# A nanobody against a Burkholderiales DUF971 protein

The surface covered by this nanobody belongs to a DUF971 domain-containing protein from Burkholderiales. It comprises the exposed edge of a β-strand near the amino terminus, a second stretch of strand running into a loop, and a tyrosine from a helix. Aliphatic and aromatic side chains lie there among acidic ones.

Target sequence: MIEELLIDQQREVLTLRLEDGRRIDLPDAMLRASCKCAFCESGRRKGEPPLVAEGTHIVGWESMGAAIHLKFSDGHARGIYPYPYLLTLAEAQATELPTAP

Starting nanobody: EVQLVESGGGLVQAGESLRLSCAASGSISNANELGWYRQPPGKQREGVAAILPNDILLYAESVKGRFAISKANAKNTVYLQMNSLRPEDTAVYYCKVRIRTTPYWGQGTQVTVSS

Folding the sequences together gives this model.
């Protein structure tokens, strides 16, 4: 489970600390590309996934109960990320990039 | 209506510590966010730390390792322990408690860190 979130604006990542001690960095651009709001999902159904501008990063956040609302530098503020979804993204990232601290 | 009263601010030298307290007039056990925000001179208010549902902690990277957020539900109080203070931590610090969809804010407490 997630124990801690770290908004790292300088490295442009969201860092998750998991209960098993792992620290996983989710790039902000990847989070933006993974947005599941109705607008982004509609685009995916049409073959037009979100275009993620270079340098896209988190500029704000707010809790939405069992999810976190992330606001991005490209003006997109519709992204709601349930904590289980963040964990899914983190596990996929850890499998592909076993790594370094 | 929840009223929030911050305390613990003041003038300190770089490297010193302060502990901020935020006393709420009602229960904080059902809050969606218990947080601290700050507004540096001439800048927009920014998030510092928060306790989210299921006690997930959130920190801005600039304070991670130096600041610690905590709470005491029995006292309806949120805390921010600030260690290794730097001049760039100078700001008005605001407590925030969000109940359901409604945010409540304190009036702020000044923290000034001199070199």
């Amino acid at each position: 489970m997630i124990e801690e979130l770290l908004i790292d604006q300088q490295r442009e990542v969201l860092t998750l600390r998991l209960e098993d001690g792992r620290r996983i960095d989710l790039p902000d651009a990847m989070l933006r590309a993974s947005c599941k709001c109705a607008f982004c999902e509609s685009g995916r159904r049409k073959g037009e996934p979100p275009l993620v501008a270079e340098g896209t990063h988190i500029v704000g956040w707010e809790s939405m109960g069992a999810a976190i609302h992330l606001k991005f530098s490209d003006g997109h503020a519709r992204g709601i990320y349930p904590y289980p979804y963040l964990l899914t993204l983190a596990e996929a990232q850890a499998t592909e990039l076993p790594t370094a601290p | 209506e929840v009223q929030l009263v911050e305390s613990g601010g003041g003038l300190v030298q770089a490297g010193e510590s302060l502990r901020l307290s935020c006393a709420a007039s009602g229960s904080i056990s059902n809050a969606n966010e218990l947080g601290w925000y700050r507004q540096p001179p001439g800048k927009q208010r920014e998030g510092v730390a928060a306790i989210l549902p299921n006690d997930i902690l959130l920190y801005a990277e600039s304070v991670k390792g130096r600041f610690a957020i905590s709470k005491a539900n029995a006292k309806n109080t949120v805390y921010l322990q600030m260690n290794s203070l730097r001049p760039e931590d100078t700001a008005v610090y605001y407590c925030k408690v969000r109940i359901r969809t409604t945010p409540y804010w304190g009036q702020g407490t000044q923290v000034t860190v001199s070199s």

Residues are numbered sequentially along each chain, not by an antibody convention. All structures and outcomes described here were computed, not measured.

In the starting model, binder L57, Y59 and E61 formed backbone hydrogen bonds with target E3, L5 and I7, in the manner of paired β-strands. Other CDR2 residues packed against the neighbouring surface, CDR1 met target S63, and binder K64 and R98 formed salt bridges with target E4 and E62, respectively. Each step made one or more substitutions in the current lead, the best design up to that point.

## Step 1: N54Y

Binder N54, in CDR2, had no lasting contact with the target. With tyrosine in its place, predicted binding was stronger than for the starting design, and the variant became the current lead.

Y54 packed against target A66 and Y83. Its long, flat side chain probably reached a nonpolar patch that the short, polar asparagine had left uncovered.

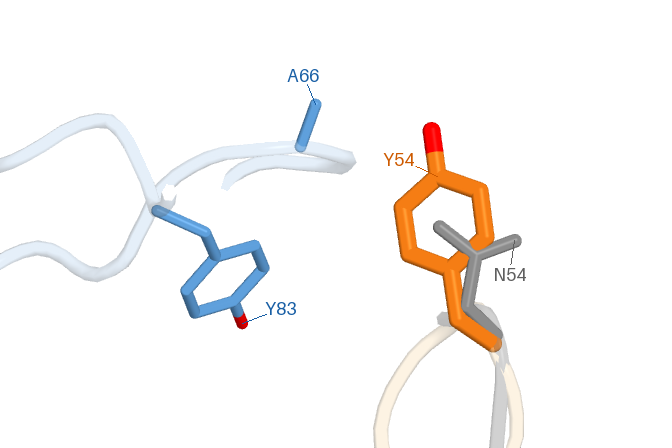
N54Y beside target A66 and Y83, with the old side chain in gray, the new one in orange and target residues in blue. Here and below, any dashes link polar atoms that lie close in one sampled model; the text follows the consensus of the predictions, so the two can differ.

## Step 2: I56L

Binder I56, also in CDR2, rested against target I2, L5 and Y83. Taken alone, the change to leucine was predicted to make binding far weaker, and it was dropped.

The variant could not be placed reliably on the target. Leucine matches isoleucine in size and hydrophobicity but branches one carbon farther from the backbone, so shape may have mattered here. Isoleucine's β-branch also favors an extended backbone, which could help beside the paired strands.

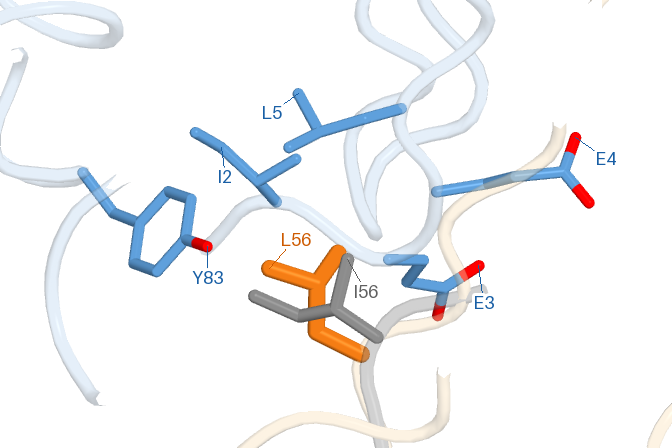
I56L with target I2, E3, E4, L5 and Y83.

## Step 3: L58Y

Binder L58 in CDR2 lay against a hydrophobic cluster of target L5, I7 and W61. The tyrosine variant's predicted affinity fell sharply, and leucine was retained.

No dependable model of the complex emerged. A rigid ring tipped with a hydroxyl may have been too long or too polar for this site, and crowding here could disturb the backbone pairing on either side.

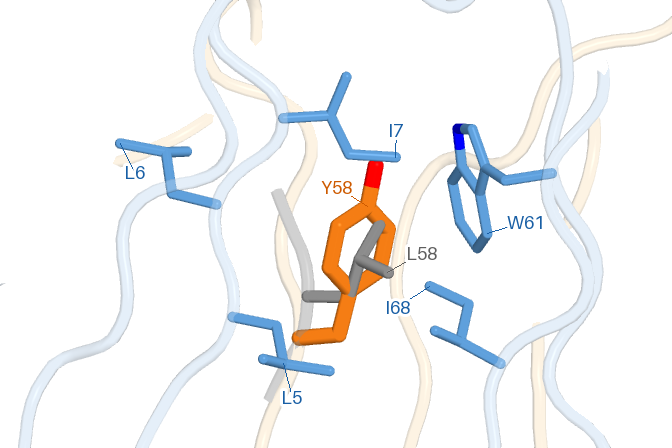
L58Y with target L5, L6, I7, W61 and I68.

## Step 4: Y54G

Glycine replaced binder Y54, which packed on target A66 and Y83. The resulting binder was predicted to bind much worse than the current lead and was set aside.

G54 made no persistent contact, although a salt bridge appeared between binder K96 and target E62. Losing the ring's packing probably outweighed that gain, and glycine may also have loosened the loop.

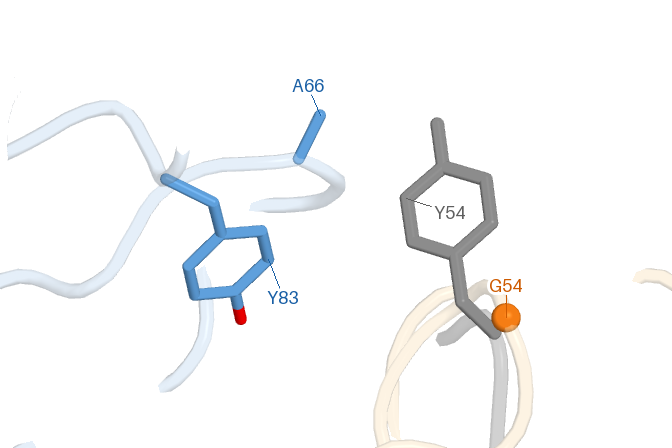
Y54G with target A66 and Y83.

## Step 5: L52K, P53E, L58I and R98K

In CDR2, binder L52 only grazed target L5, S63 and Y83, P53 rested on G65, and L58 met L5, I7 and W61. In CDR3, R98 packed and paired with target E62. Incorporating all four substitutions greatly reduced the expected affinity, and none was kept.

The binding orientation became uncertain. Introducing charges beside a largely nonpolar surface could have been costly, as could reshaping position 58, but their effects could not be separated.

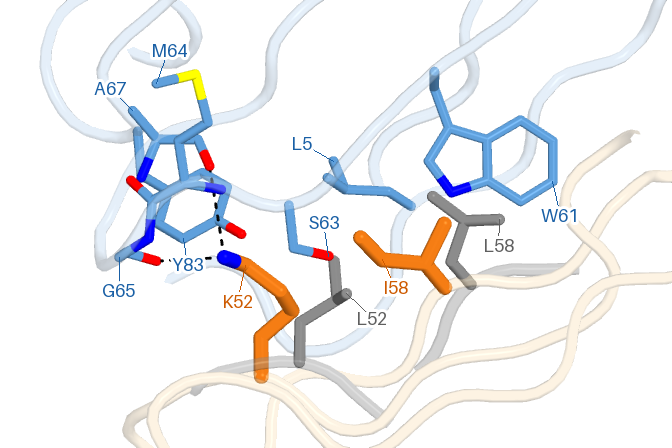
L58I and L52K with target residues including L5, W61, S63 and Y83.

## Step 6: R98T

Binder R98 lay against target E62 and formed a salt bridge with it. With threonine there, modelled binding was stronger than for the current lead, and R98T was carried forward.

T98 had no regular contact with the target, while binder E33 now packed on target S63. These contacts did not clearly explain the gain. An exposed salt bridge can contribute little once the costs of shedding water and immobilizing a long side chain are paid, which may have been the case here.

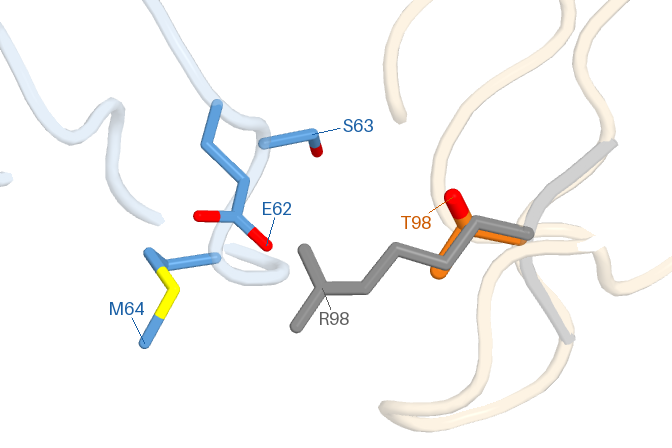
R98T with target E62, S63 and M64.

## Step 7: P53L

Binder P53 sat against G65 in the target's loop. On its own, leucine at this position was predicted to bind less tightly, so proline stayed.

L53 packed on target A66 instead. A glycine lets a partner approach the backbone closely, and a compact side chain may have used that opening better than leucine could.

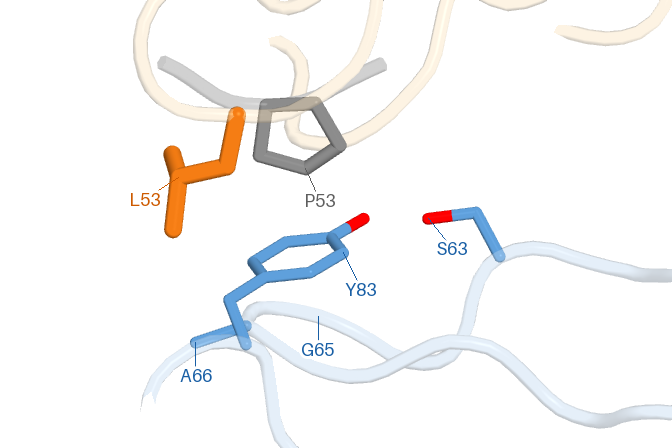
P53L with target S63, G65, A66 and Y83.

## Step 8: I56L, L57K, L58R and Y59V

These substitutions spanned the binder's pairing strand. I56 and L58 supplied the hydrophobic packing around target L5, while L57 and Y59 made backbone hydrogen bonds to the target's strand edge, with Y59 also resting on E4. The variant's computed affinity decreased steeply, and the current lead stood.

The model gave no trustworthy arrangement of the two proteins. I56L had already been damaging alone, and arginine at 58 would have brought a charge to a hydrophobic cluster. The other two substitutions could not be judged individually.

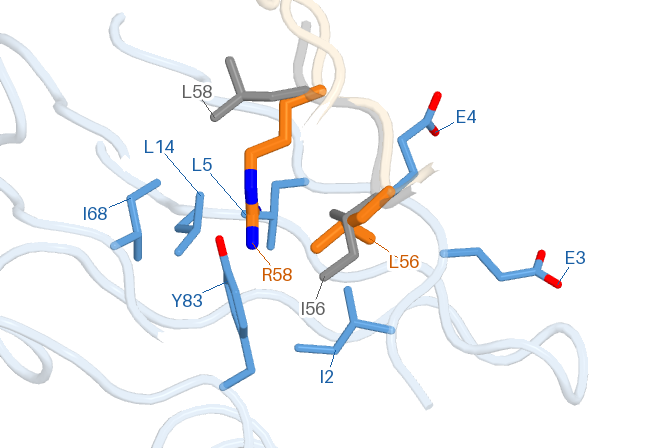
L58R and I56L, laid onto the earlier design's pose, with target residues including I2, L5, I68 and Y83.

## Step 9: S29A, E33Q, L52F and P53T

In CDR1, binder S29 made no steady contact and E33 packed on target S63. In CDR2, L52 brushed target L5, S63, I68 and Y83, and P53 lay on G65. With all four substitutions, the binder was predicted to bind better, and it became the current lead.

F52 spread across target L5, W61, E62, S63 and I68. Q33 and T53 kept the packing of their predecessors and added hydrogen bonds to the backbone of target S63 and G65, respectively. Binder K96 formed a salt bridge with target E62, while A29 remained out of contact. Fuller packing, new hydrogen bonds and the removal of a negative charge near E62 were all plausible contributors, but this step isolated none of them.

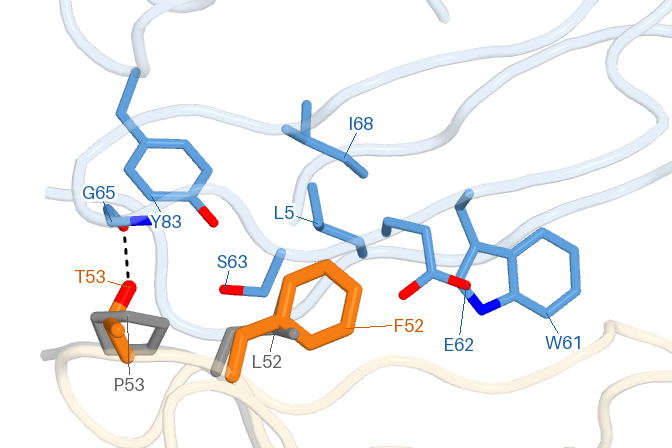
L52F and P53T with target residues including L5, W61, S63, G65 and I68.

## Step 10: L58Y

Binder L58 still packed on target L5, I7 and W61 in the new lead. Introducing tyrosine cut the predicted affinity severely, and the substitution was discarded.

As in step 3, the complex could not be modelled with confidence. The apparent mismatch between tyrosine and this cluster had survived the remodelling of nearby residues.

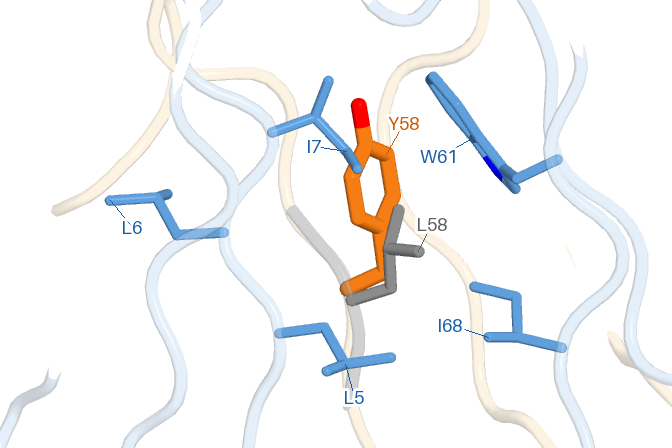
L58Y, laid onto the earlier design's pose, with target L5, L6, I7, W61 and I68.

## Step 11: I56T, L58I, Y59R and T98F

Binder I56 touched target I2, L5 and Y83, and L58 touched L5, I7 and W61. Y59 packed on target E4 and hydrogen-bonded through its backbone to L5 and I7, while T98 scarcely reached E62. With the four substitutions in place, predicted binding was far weaker, and the current lead was unchanged.

No convincing placement was found. Threonine preserved the β-branch at 56 but offered less nonpolar surface, and isoleucine moved the branch at 58. Either could have spoiled the packing around target L5, although the other substitutions might also have contributed.

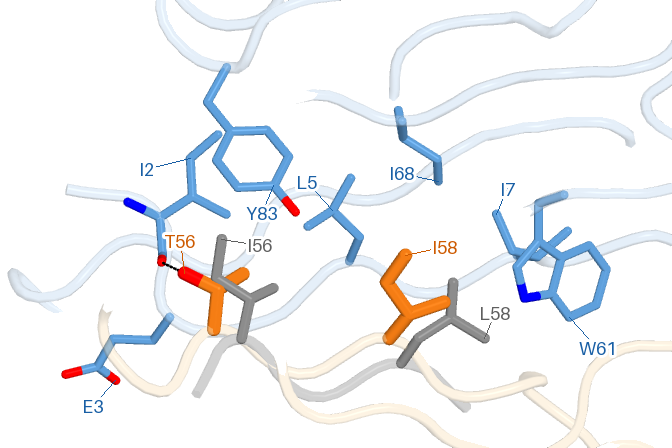
I56T and L58I with target residues including I2, L5, I7, W61 and Y83.

## Step 12: I56G

Glycine removed the side chain with which binder I56 met target I2, L5 and Y83. Taken alone, this variant was expected to bind much less tightly, and it was not pursued.

Its position on the target was left unresolved. The substitution presumably emptied a hydrophobic site and added flexibility just where the binder's backbone began to pair with the target's.

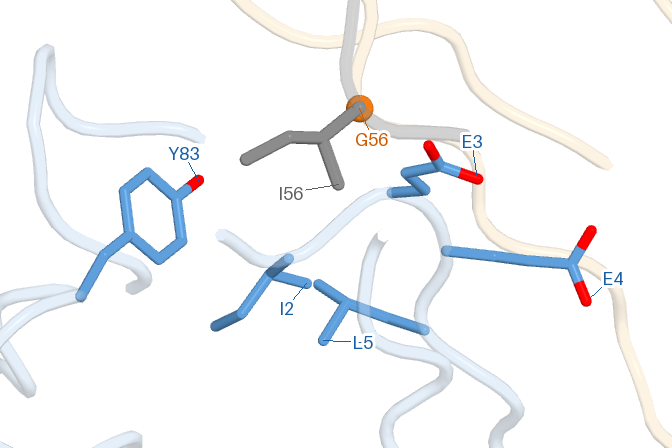
I56G, laid onto the earlier design's pose, with target I2, E3, E4, L5 and Y83.

## Step 13: F52L

Binder F52, which covered target L5, W61, E62, S63 and I68, was returned to leucine. Predicted affinity was roughly maintained, and the current lead kept its phenylalanine.

L52 packed only on target S63, but hydrogen bonds appeared from binder T53 to target S63 and from binder T98 to target E62. These may have compensated, or the ring's extra contacts may have been worth little. Either way, L52F alone was unlikely to account for the gain in step 9.

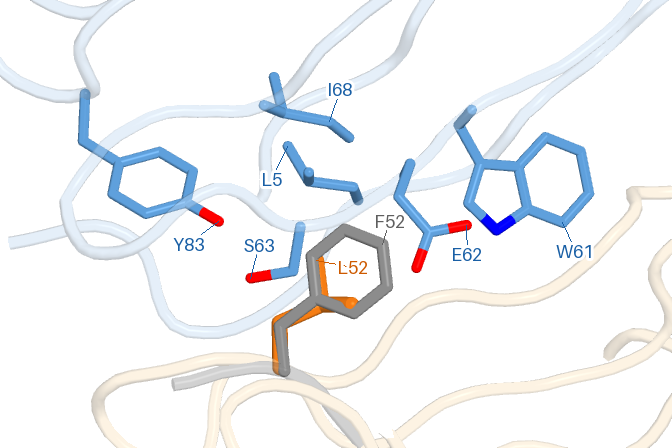
F52L with target L5, W61, E62, S63, I68 and Y83.

## Step 14: L57F

Binder L57 engaged target E3 and L5 through backbone hydrogen bonds. With phenylalanine there, the binder was predicted to bind about equally well, and leucine was left in place.

F57 made the same hydrogen bonds. Side chains alternate between the faces of a β-strand, so this one probably pointed away from the hydrophobic surface used by positions 56 and 58, leaving room for a ring.

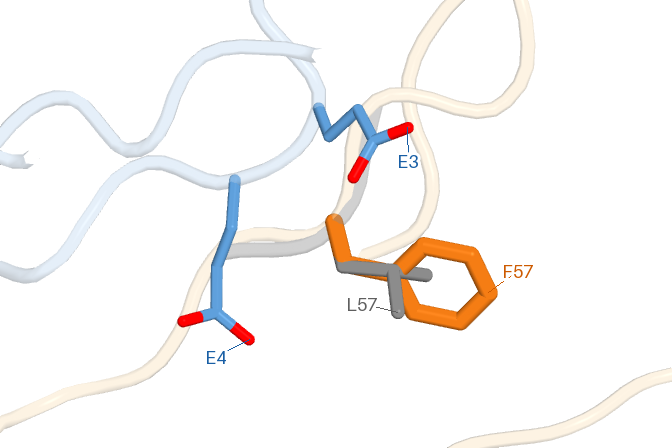
L57F with target E3 and E4.

## Step 15: Y54I

Isoleucine replaced binder Y54 and its ring, which lay on target A66 and Y83. The substitution lowered the computed affinity substantially and was not adopted.

I54 made no sustained contact. Binder F52 also lost its packing on target E62, and T53 its hydrogen bond to the G65 backbone. Since asparagine, glycine and isoleucine all left this patch uncovered, tyrosine's reach and flat shape seemed to matter more than hydrophobicity alone.

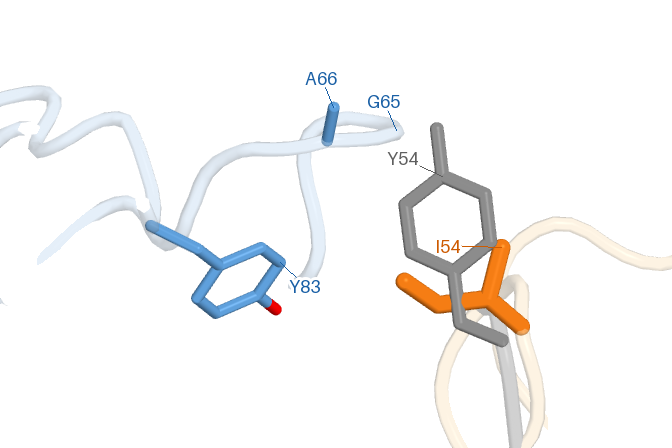
Y54I with target G65, A66 and Y83.

## Step 16: I56L

Binder I56 continued to pack on target I2, L5 and Y83. With leucine in its place, modelled binding was far weaker than for the current lead, so isoleucine remained.

This time the contacts could be examined. L56 touched target I2, E3, E4, L5 and Y83, but binder F52 lost its packing on L5 and Y54 its packing on Y83. Leucine apparently made its wider contacts at the expense of its neighbours' fit.

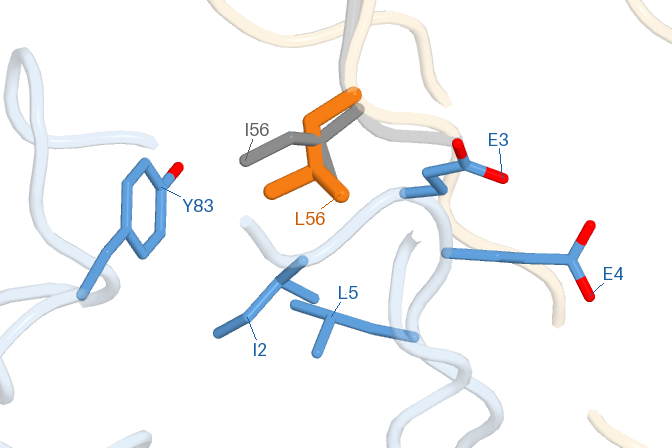
I56L with target I2, E3, E4, L5 and Y83.

## Step 17: T98L

Binder T98 in CDR3 made only marginal contact with target E62. The leucine variant was predicted to bind more tightly and became the current lead.

L98 packed on target E62, as did binder Q33, while binder Y37 in the framework and A50 in CDR2 packed on target W61. Glutamate has nonpolar methylene groups beneath its charge. Leucine may have covered these better than threonine without the desolvation cost of arginine, helping the surrounding surface settle against the target.

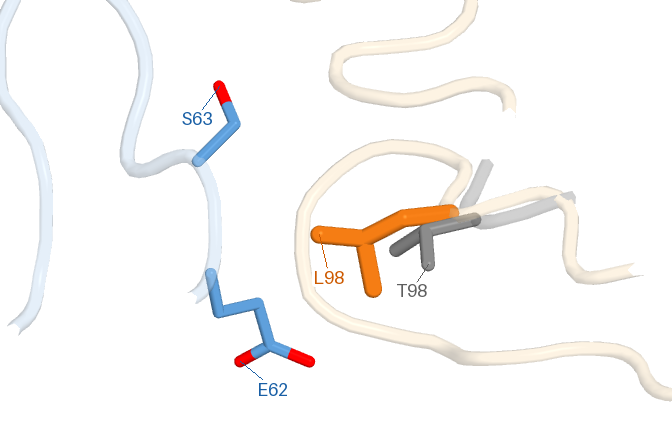
T98L with target E62 and S63.

## Step 18: F52L, T53P, Y54G and L98P

Binder F52 lay across target L5, W61, E62, S63 and I68, and T53 packed and hydrogen-bonded at G65. Y54 rested on target A66 and Y83, and L98 on E62. With all four replaced, predicted affinity decreased greatly, and the variant was set aside.

L52 now packed on target Y83 and P53 on G65, without the hydrogen bond. G54 and P98 had no stable contacts, and binder Q33 lost its packing on target E62. Y54G had been very costly alone whereas F52L had been tolerated, which made the missing tyrosine a likely contributor. The prolines' share was unknown.

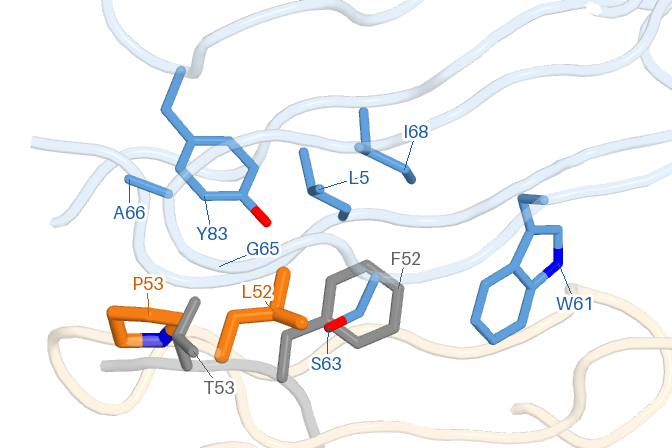
F52L and T53P with target residues including L5, W61, S63, G65 and Y83.

## The resulting design

The best design overall came from step 17. It carried S29A, E33Q, L52F, P53T, N54Y and R98L, the last by way of threonine. Its interface was modelled with confidence, and its predicted binding was far stronger than that of the starting nanobody.

Final nanobody: EVQLVESGGGLVQAGESLRLSCAASGSIANANQLGWYRQPPGKQREGVAAIFTYDILLYAESVKGRFAISKANAKNTVYLQMNSLRPEDTAVYYCKVLIRTTPYWGQGTQVTVSS

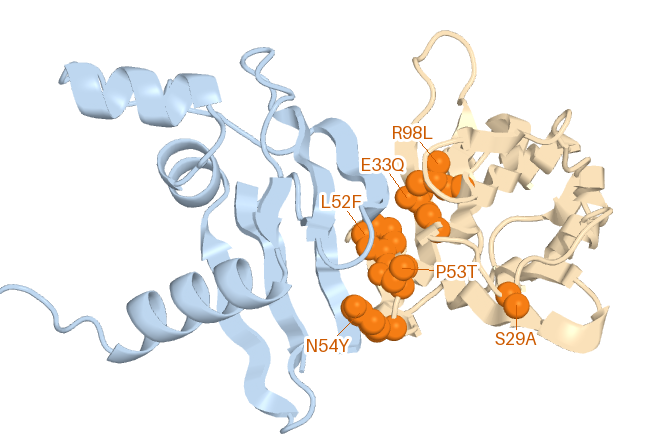
The whole final complex, with the target in pale blue, the binder in pale orange and side chains that differ from the start as orange spheres.

## What this target wants from a binder

The predictions favored a strand paired with the target's exposed edge through the backbone of binder positions 57, 59 and 61, supported by closely fitted aliphatic side chains. These were isoleucine at 56, against target I2, L5 and Y83, and leucine at 58, against L5, I7 and W61. Position 57 accepted either leucine or phenylalanine.

Beyond the strand, they favored tyrosine at binder 54 to reach target A66 and Y83, and leucine at 98 against E62, with binder K96 supplying the salt bridge. Position 52 accommodated phenylalanine or leucine. Glutamine at 33 and threonine at 53 offered hydrogen bonds to the target's backbone, though their benefit was seen only as part of a group.

The predictions argued against leucine or glycine at binder 56, tyrosine at 58, glycine or isoleucine at 54, and leucine at 53. Combinations that put charges into the hydrophobic contacts also fared poorly. Above all, they favored preserving the fit around target L5 and Y83, where even exchanging one isomer for another carried a large predicted cost.